The starting design is a nanobody modelled against the putative exosome complex component RRP41 from bdelloid rotifers.

Target: MSTPMDTSSLPIKNKSNQLTSTLTTDYIAGSDLISIEGYRQDGRKPNELRHFRVSFNVVPDADGSCYMEHGNCKLLATIYGPYEGESRSNQEQAIITCDFSMTSYCVSERRLRTFGDMKSQRLQMAIQRVFQQAIITETYPKSQIDIYLKILQSDGNDYSPCVNATTLAFINAGIPMKDFVCSSTVGYIQNKCIIDLNQQEEQQKSPQLTLTIMPQRDDIVALTCESRVHHDIYNEMLDAATRANLQLFDLMKQAVINQLKTVLHVL

Starting nanobody: EVQLVESGGGLVQPGGSLRLSCAASGGSPGYQVMGWFRQAPGKEREFVAAIERNLRVPAYADSVKGRFTISADNSKNTAYLQMNSLKPEDTAVYYCAKQRSLNGYDWGQGTLVTVSS

Numbering runs sequentially along each chain, without an antibody scheme. All structures and binding effects here are computed rather than measured, and may be mistaken.

In the binder's CDR2, L55 rests on target I171, D179 and F180, while N54 lies against target P176 and hydrogen-bonds to the M177 backbone. Binder V33, F37, F47, V57, A59 and Y105 cover a target helix spanning K253 to L264. Binder Y31 touches target A173, and binder L102 meets target N57 and N172. Each step mutates the running best, initially this design.

Problem: Step 1 makes I51M in CDR2. What happens to binding?

Solution: Predicted binding is essentially unchanged, and the mutation is dropped. The isoleucine only grazes target L260, and the methionine finds no steady partner. The pose shifts, bringing binder Q32 onto target I171 and N172 but loosening contacts of binder F37, F47 and L55, changes that may cancel out.

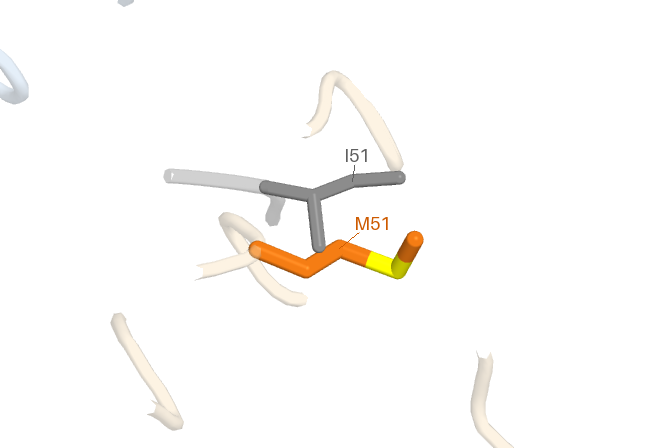
I51M, with the old side chain gray and the new one orange; target residues are blue in close-ups, but none is near enough here. Dashes in these pictures mark polar contacts in a single prediction; the description keeps to bonds found in a majority of the models.

Problem: How does Y31K+L55N, in CDR1 and CDR2, fare in step 2?

Solution: The modelled interaction gets much weaker, so neither is kept. Binder Y31 lay on target A173 and L55 on target I171, D179 and F180, but the mutant has no reliable placement. Making both polar probably costs hydrophobic packing, though their effects cannot be separated.

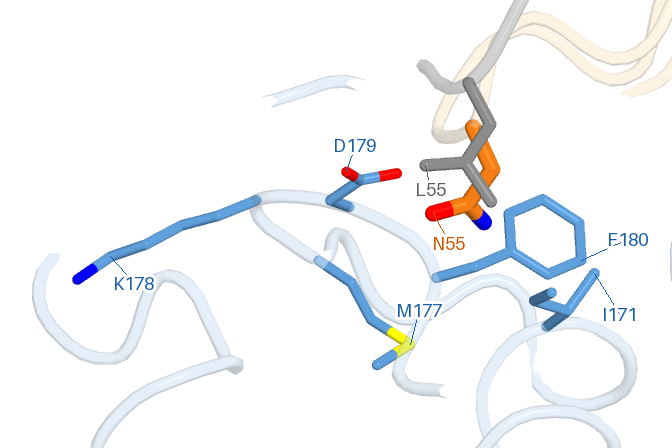
L55N beside target I171, M177, D179 and F180.

Problem: Step 3 introduces L102K in CDR3. What follows?

Solution: The mutation is predicted to strengthen binding and joins the running best. Leucine merely leaned on target N57 and N172, whereas lysine hydrogen-bonds to N57 and the backbone of A62 and D63. These polar surroundings plausibly suit a polar side chain. Binder R45 and Y60 also gain hydrogen bonds, to target L267 and K261.

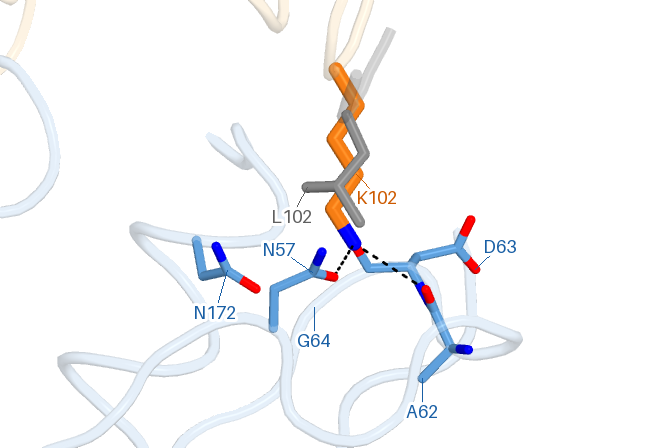
L102K near target N57, A62, D63 and N172.

Problem: What does L55F in CDR2 do in step 4?

Solution: It is predicted to weaken binding greatly and is discarded. Phenylalanine touches the same target residues as leucine, I171, M177, D179 and F180, but binder N54, R45 and Y60 lose hydrogen bonds. The rigid ring may fit this site less well.

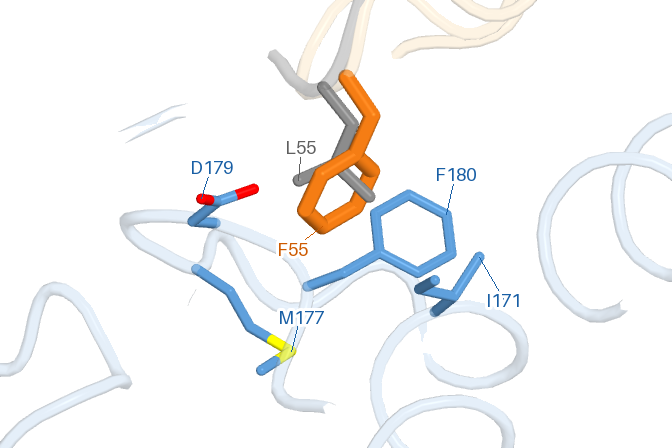
L55F among target I171, M177, D179 and F180.

Problem: Step 5 combines G30K+A59R, in CDR1 and CDR2. What is the result?

Solution: Modelled binding becomes far weaker, and the running best stands. Where glycine hardly reached the target, binder K30 forms a salt bridge with target D63. However, the small A59 that sat against target K261 becomes a bulky arginine beside that positive charge. Repulsion is a plausible cause, but neither mutation is tested alone.

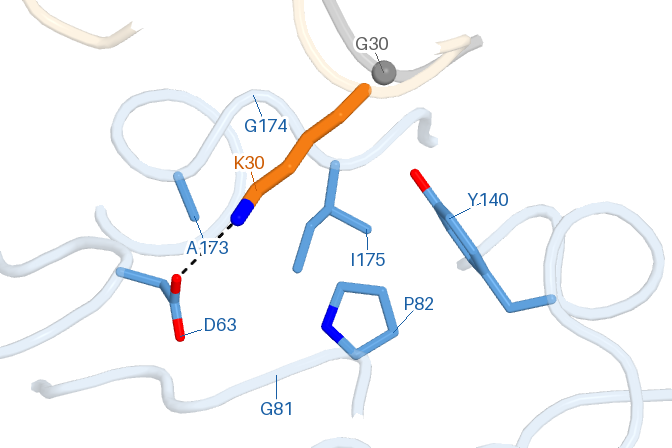
G30K near target D63, P82 and G174.

Problem: In step 6, how does N54K in CDR2 affect the complex?

Solution: The predicted interaction is much weaker, so asparagine stays. It packed against target P176 and hydrogen-bonded to the M177 backbone, while lysine touches only target I136. Losing those contacts may matter in this design.

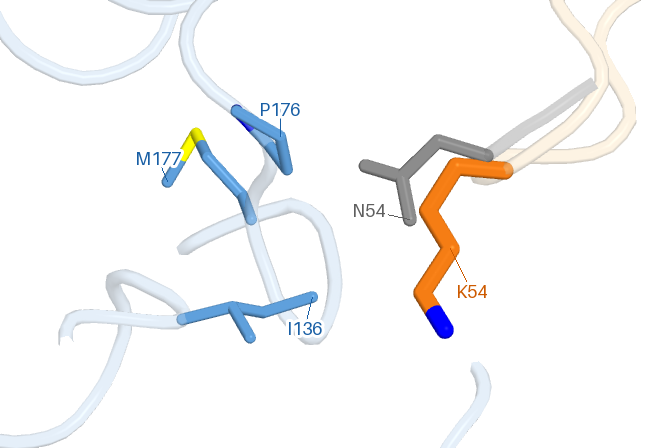
N54K with target I136, P176 and M177.

Problem: Step 7 applies R56N+P58K, both in CDR2. How does binding respond?

Solution: The modelled interaction gets stronger, and both mutations are carried forward. Binder position 56 has no steady contact before or after, and 58 only brushes target I257. Binder V57, between them, gains target V256, while K102 loses its bond to the target D63 backbone. The contacts explain little, though the loop may settle differently.

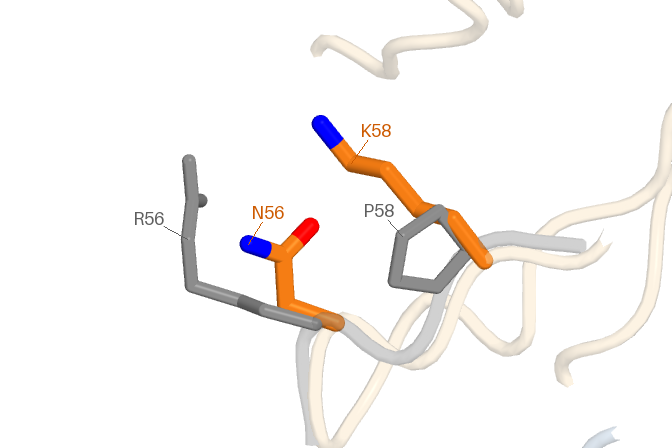
R56N+P58K, with no target residue close enough to draw.

Problem: What comes of Y105F in CDR3 in step 8?

Solution: This is predicted to weaken binding and is left out. Without the hydroxyl, the ring keeps target L264 and L267 but loses V263, and binder L55 slips off target M177. The reduced packing may contribute.

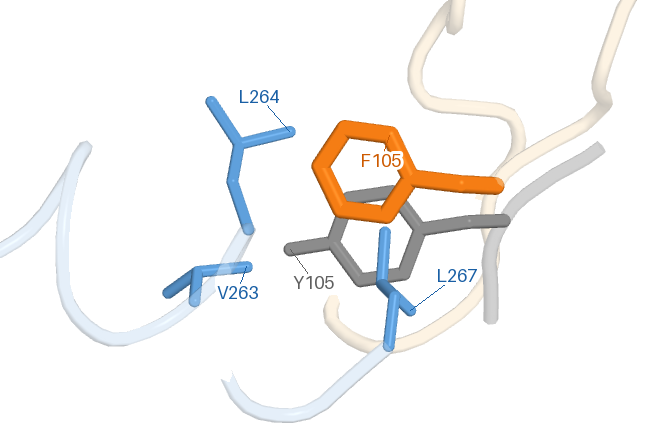
Y105F beside target V263, L264 and L267.

Problem: Step 9 makes K102T in CDR3. What is the effect?

Solution: Predicted binding holds about level, and lysine remains. The short threonine gives up hydrogen bonds to target N57 and the P60 and A62 backbone, and only skims the surface. Those bonds therefore seem dispensable, and the gain in step 3 may owe more to replacing leucine with something polar.

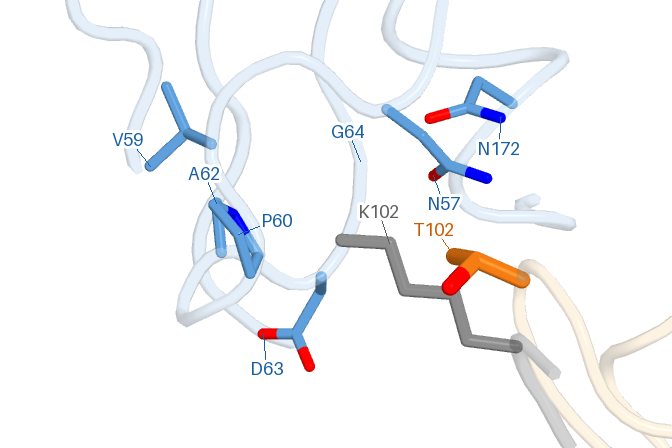
K102T near target N57, P60, A62 and D63.

Problem: And what about K102R in step 10?

Solution: The modelled interaction is again about as strong, so the running best is unchanged. Arginine keeps the bonds to the target P60 and A62 backbone and trades N57 for a salt bridge with D63, while binder Y105 loses target L267. The new charge pair brings no evident net benefit.

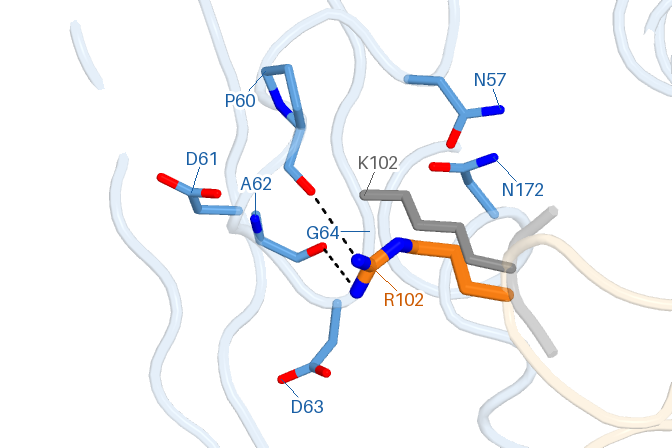
K102R near target P60, A62 and D63.

Problem: Step 11 pairs L55S+Y105R, in CDR2 and CDR3. How do they do?

Solution: Together they are predicted to weaken binding sharply, and both are dropped. Serine retains only target F180 from leucine's contacts. Arginine hydrogen-bonds to the target V263 backbone and stays on L264, but loses tyrosine's contact with L267. Either loss of hydrophobic packing could be responsible.

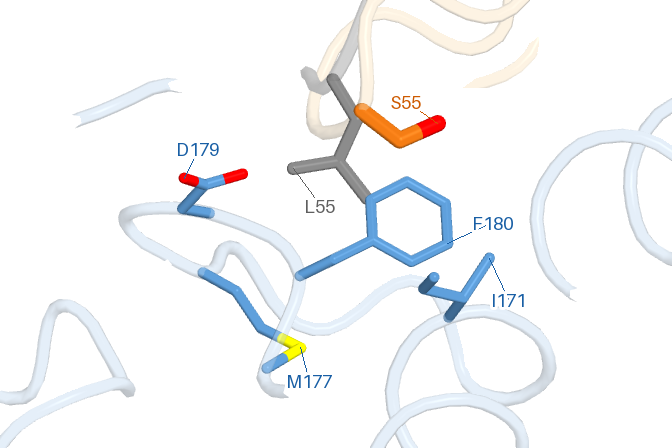
L55S with target I171, M177, D179 and F180.

Problem: Step 12 repeats L55F, now with N56 and K58 in the binder. What happens?

Solution: Modelled binding is once more far weaker, and leucine stays. The ring meets the same target residues, but binder N54 comes off target P176. Both tests disturb this neighbor, which suggests a problem of shape.

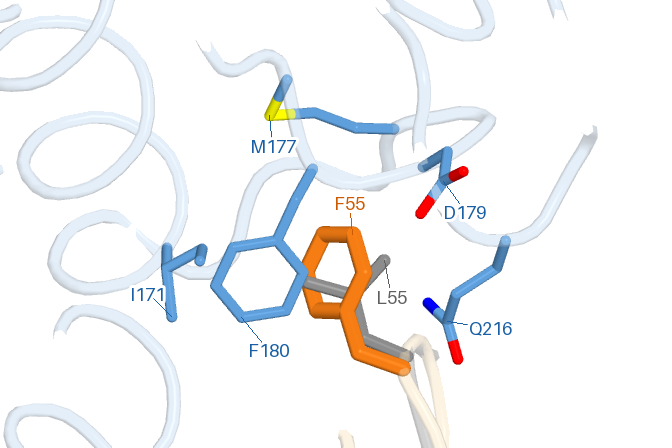
L55F among target I171, M177, D179, F180 and Q216.

Problem: What does G30R in CDR1 do in step 13?

Solution: It is predicted to strengthen binding and enters the running best. Glycine scarcely touched target G174. Arginine packs against it, forms a salt bridge with target D63 and hydrogen-bonds to the G81 and A173 backbone, so its reach and multiple donors appear well suited. This also casts suspicion on A59R in step 5, although position 30 held lysine there.

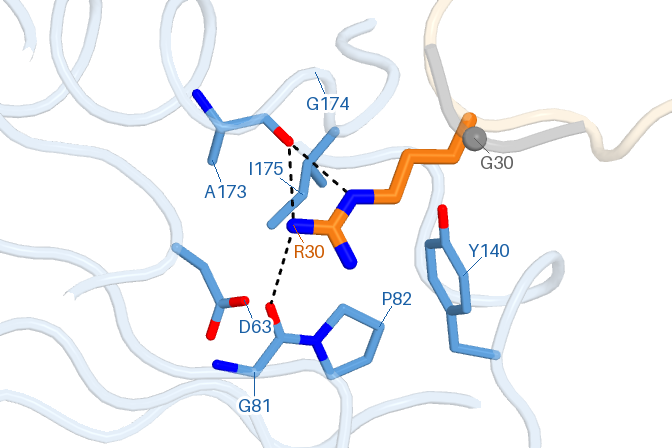
G30R near target D63, G81, A173 and G174.

Problem: Step 14 introduces Y105I in CDR3. What changes?

Solution: Predicted binding hardly moves, and tyrosine is retained. Isoleucine keeps target L264 and exchanges L267 for V266, while binder V33, F37, F47 and E52 rearrange their contacts nearby. A ring seems unnecessary, and the contacts do not show why isoleucine is tolerated better than phenylalanine.

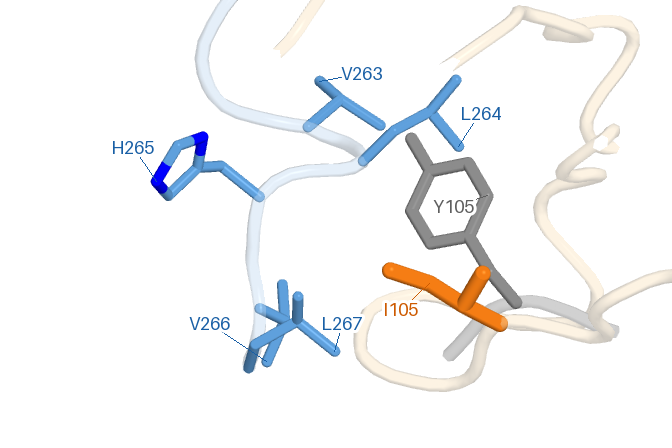
Y105I beside target L264, V266 and L267.

Problem: How does N54F+L55A in CDR2 turn out in step 15?

Solution: The modelled interaction weakens greatly, and the pair is discarded. Binder F54 stays on target P176 but loses the bond to M177. Alanine keeps target F180 and a backbone bond to Q216, yet no longer reaches I171, M177 or D179. Binder Y31 also loses its backbone bond to target G174. Removing leucine is a likely cause, though not isolated here.

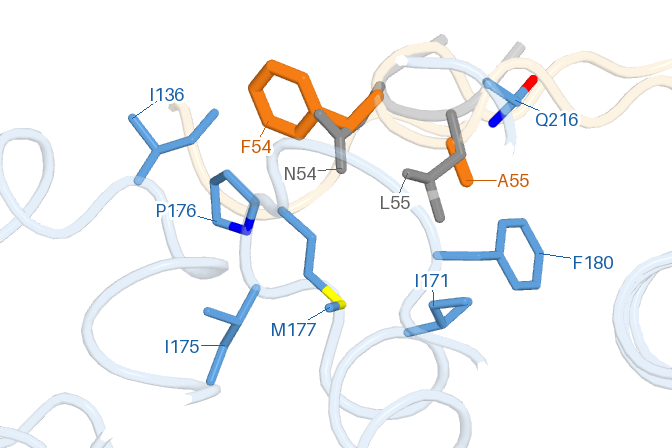
N54F+L55A near target I171, P176, M177 and F180.

Problem: Step 16 makes N103F in CDR3. What is the outcome?

Solution: Binding is predicted to stay much the same, so the mutation is not adopted. Asparagine had no steady contact, and the ring only brushes target N57, probably burying little surface. Binder K102 swaps a hydrogen bond from target A62 to N172.

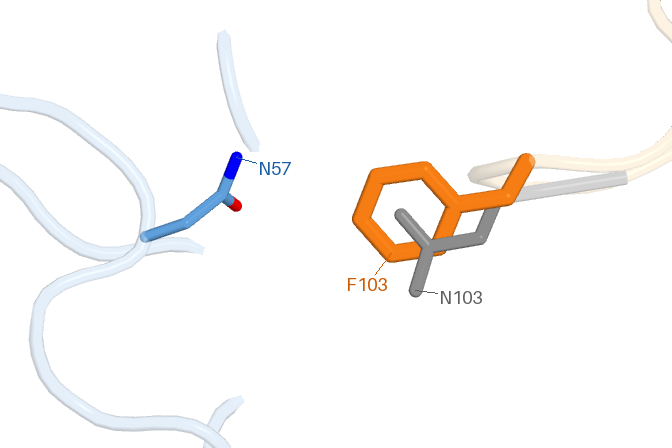
N103F near target N57.

Problem: Step 17 repeats N54K, now with R30, N56 and K58 in the binder. What results?

Solution: The modelled interaction is about unchanged, and asparagine remains. Lysine again loses target P176 and the M177 hydrogen bond, but now packs on M177 as well as I136. Binder R30 shifts its packing from target G174 to I175, and Y31 loses its backbone bond. The contrast with step 6 suggests that the cost depends on the surrounding design.

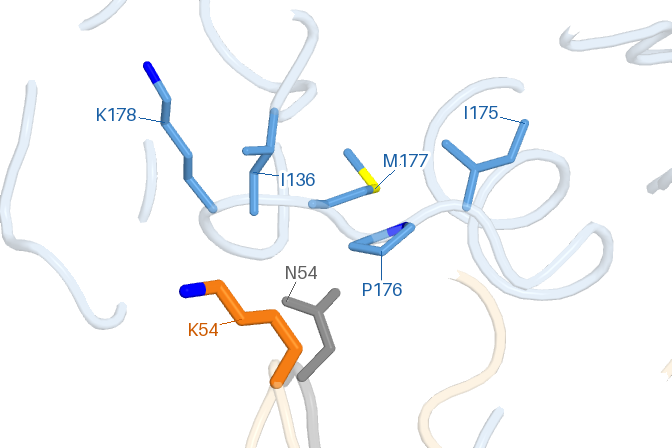
N54K with target I136, I175, P176 and M177.

The overall best carries G30R+R56N+P58K+L102K. It is predicted to bind far more strongly than the start, with a confidently modelled interface.

Final nanobody: EVQLVESGGGLVQPGGSLRLSCAASGGSPRYQVMGWFRQAPGKEREFVAAIERNLNVKAYADSVKGRFTISADNSKNTAYLQMNSLKPEDTAVYYCAKQRSKNGYDWGQGTLVTVSS

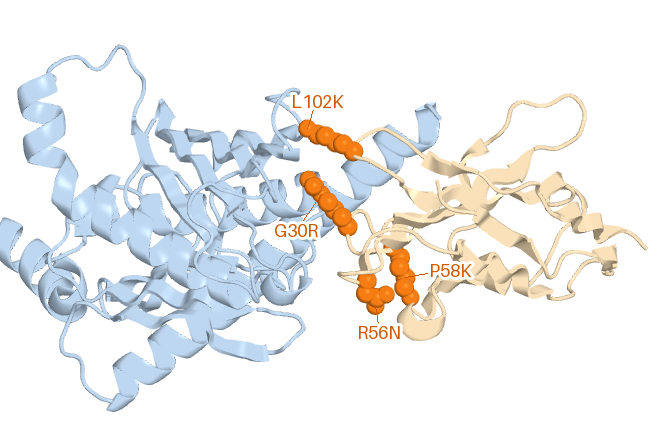
The final complex, with the target pale blue, the binder pale orange and the mutated side chains as orange spheres.

Against this target, the predictions favor leucine at binder position 55, nestled among target I171, M177, D179 and F180. Every design with an aromatic, small or polar replacement has much weaker predicted binding, though only phenylalanine is tested alone. Asparagine is the safer neighbor at 54. Binder V33, F37, F47 and V57 provide hydrophobic cover for the target's helical face, joined by tyrosine or isoleucine, rather than phenylalanine, at 105.

Around target D63, the predictions favor arginine at binder position 30 and a polar residue at 102, where lysine, arginine and threonine perform alike. Binder N56 and K58 help as a pair despite making little contact. Avoid trading hydrophobic packing for polar side chains, and be wary of a positive charge at binder position 59, beside target K261.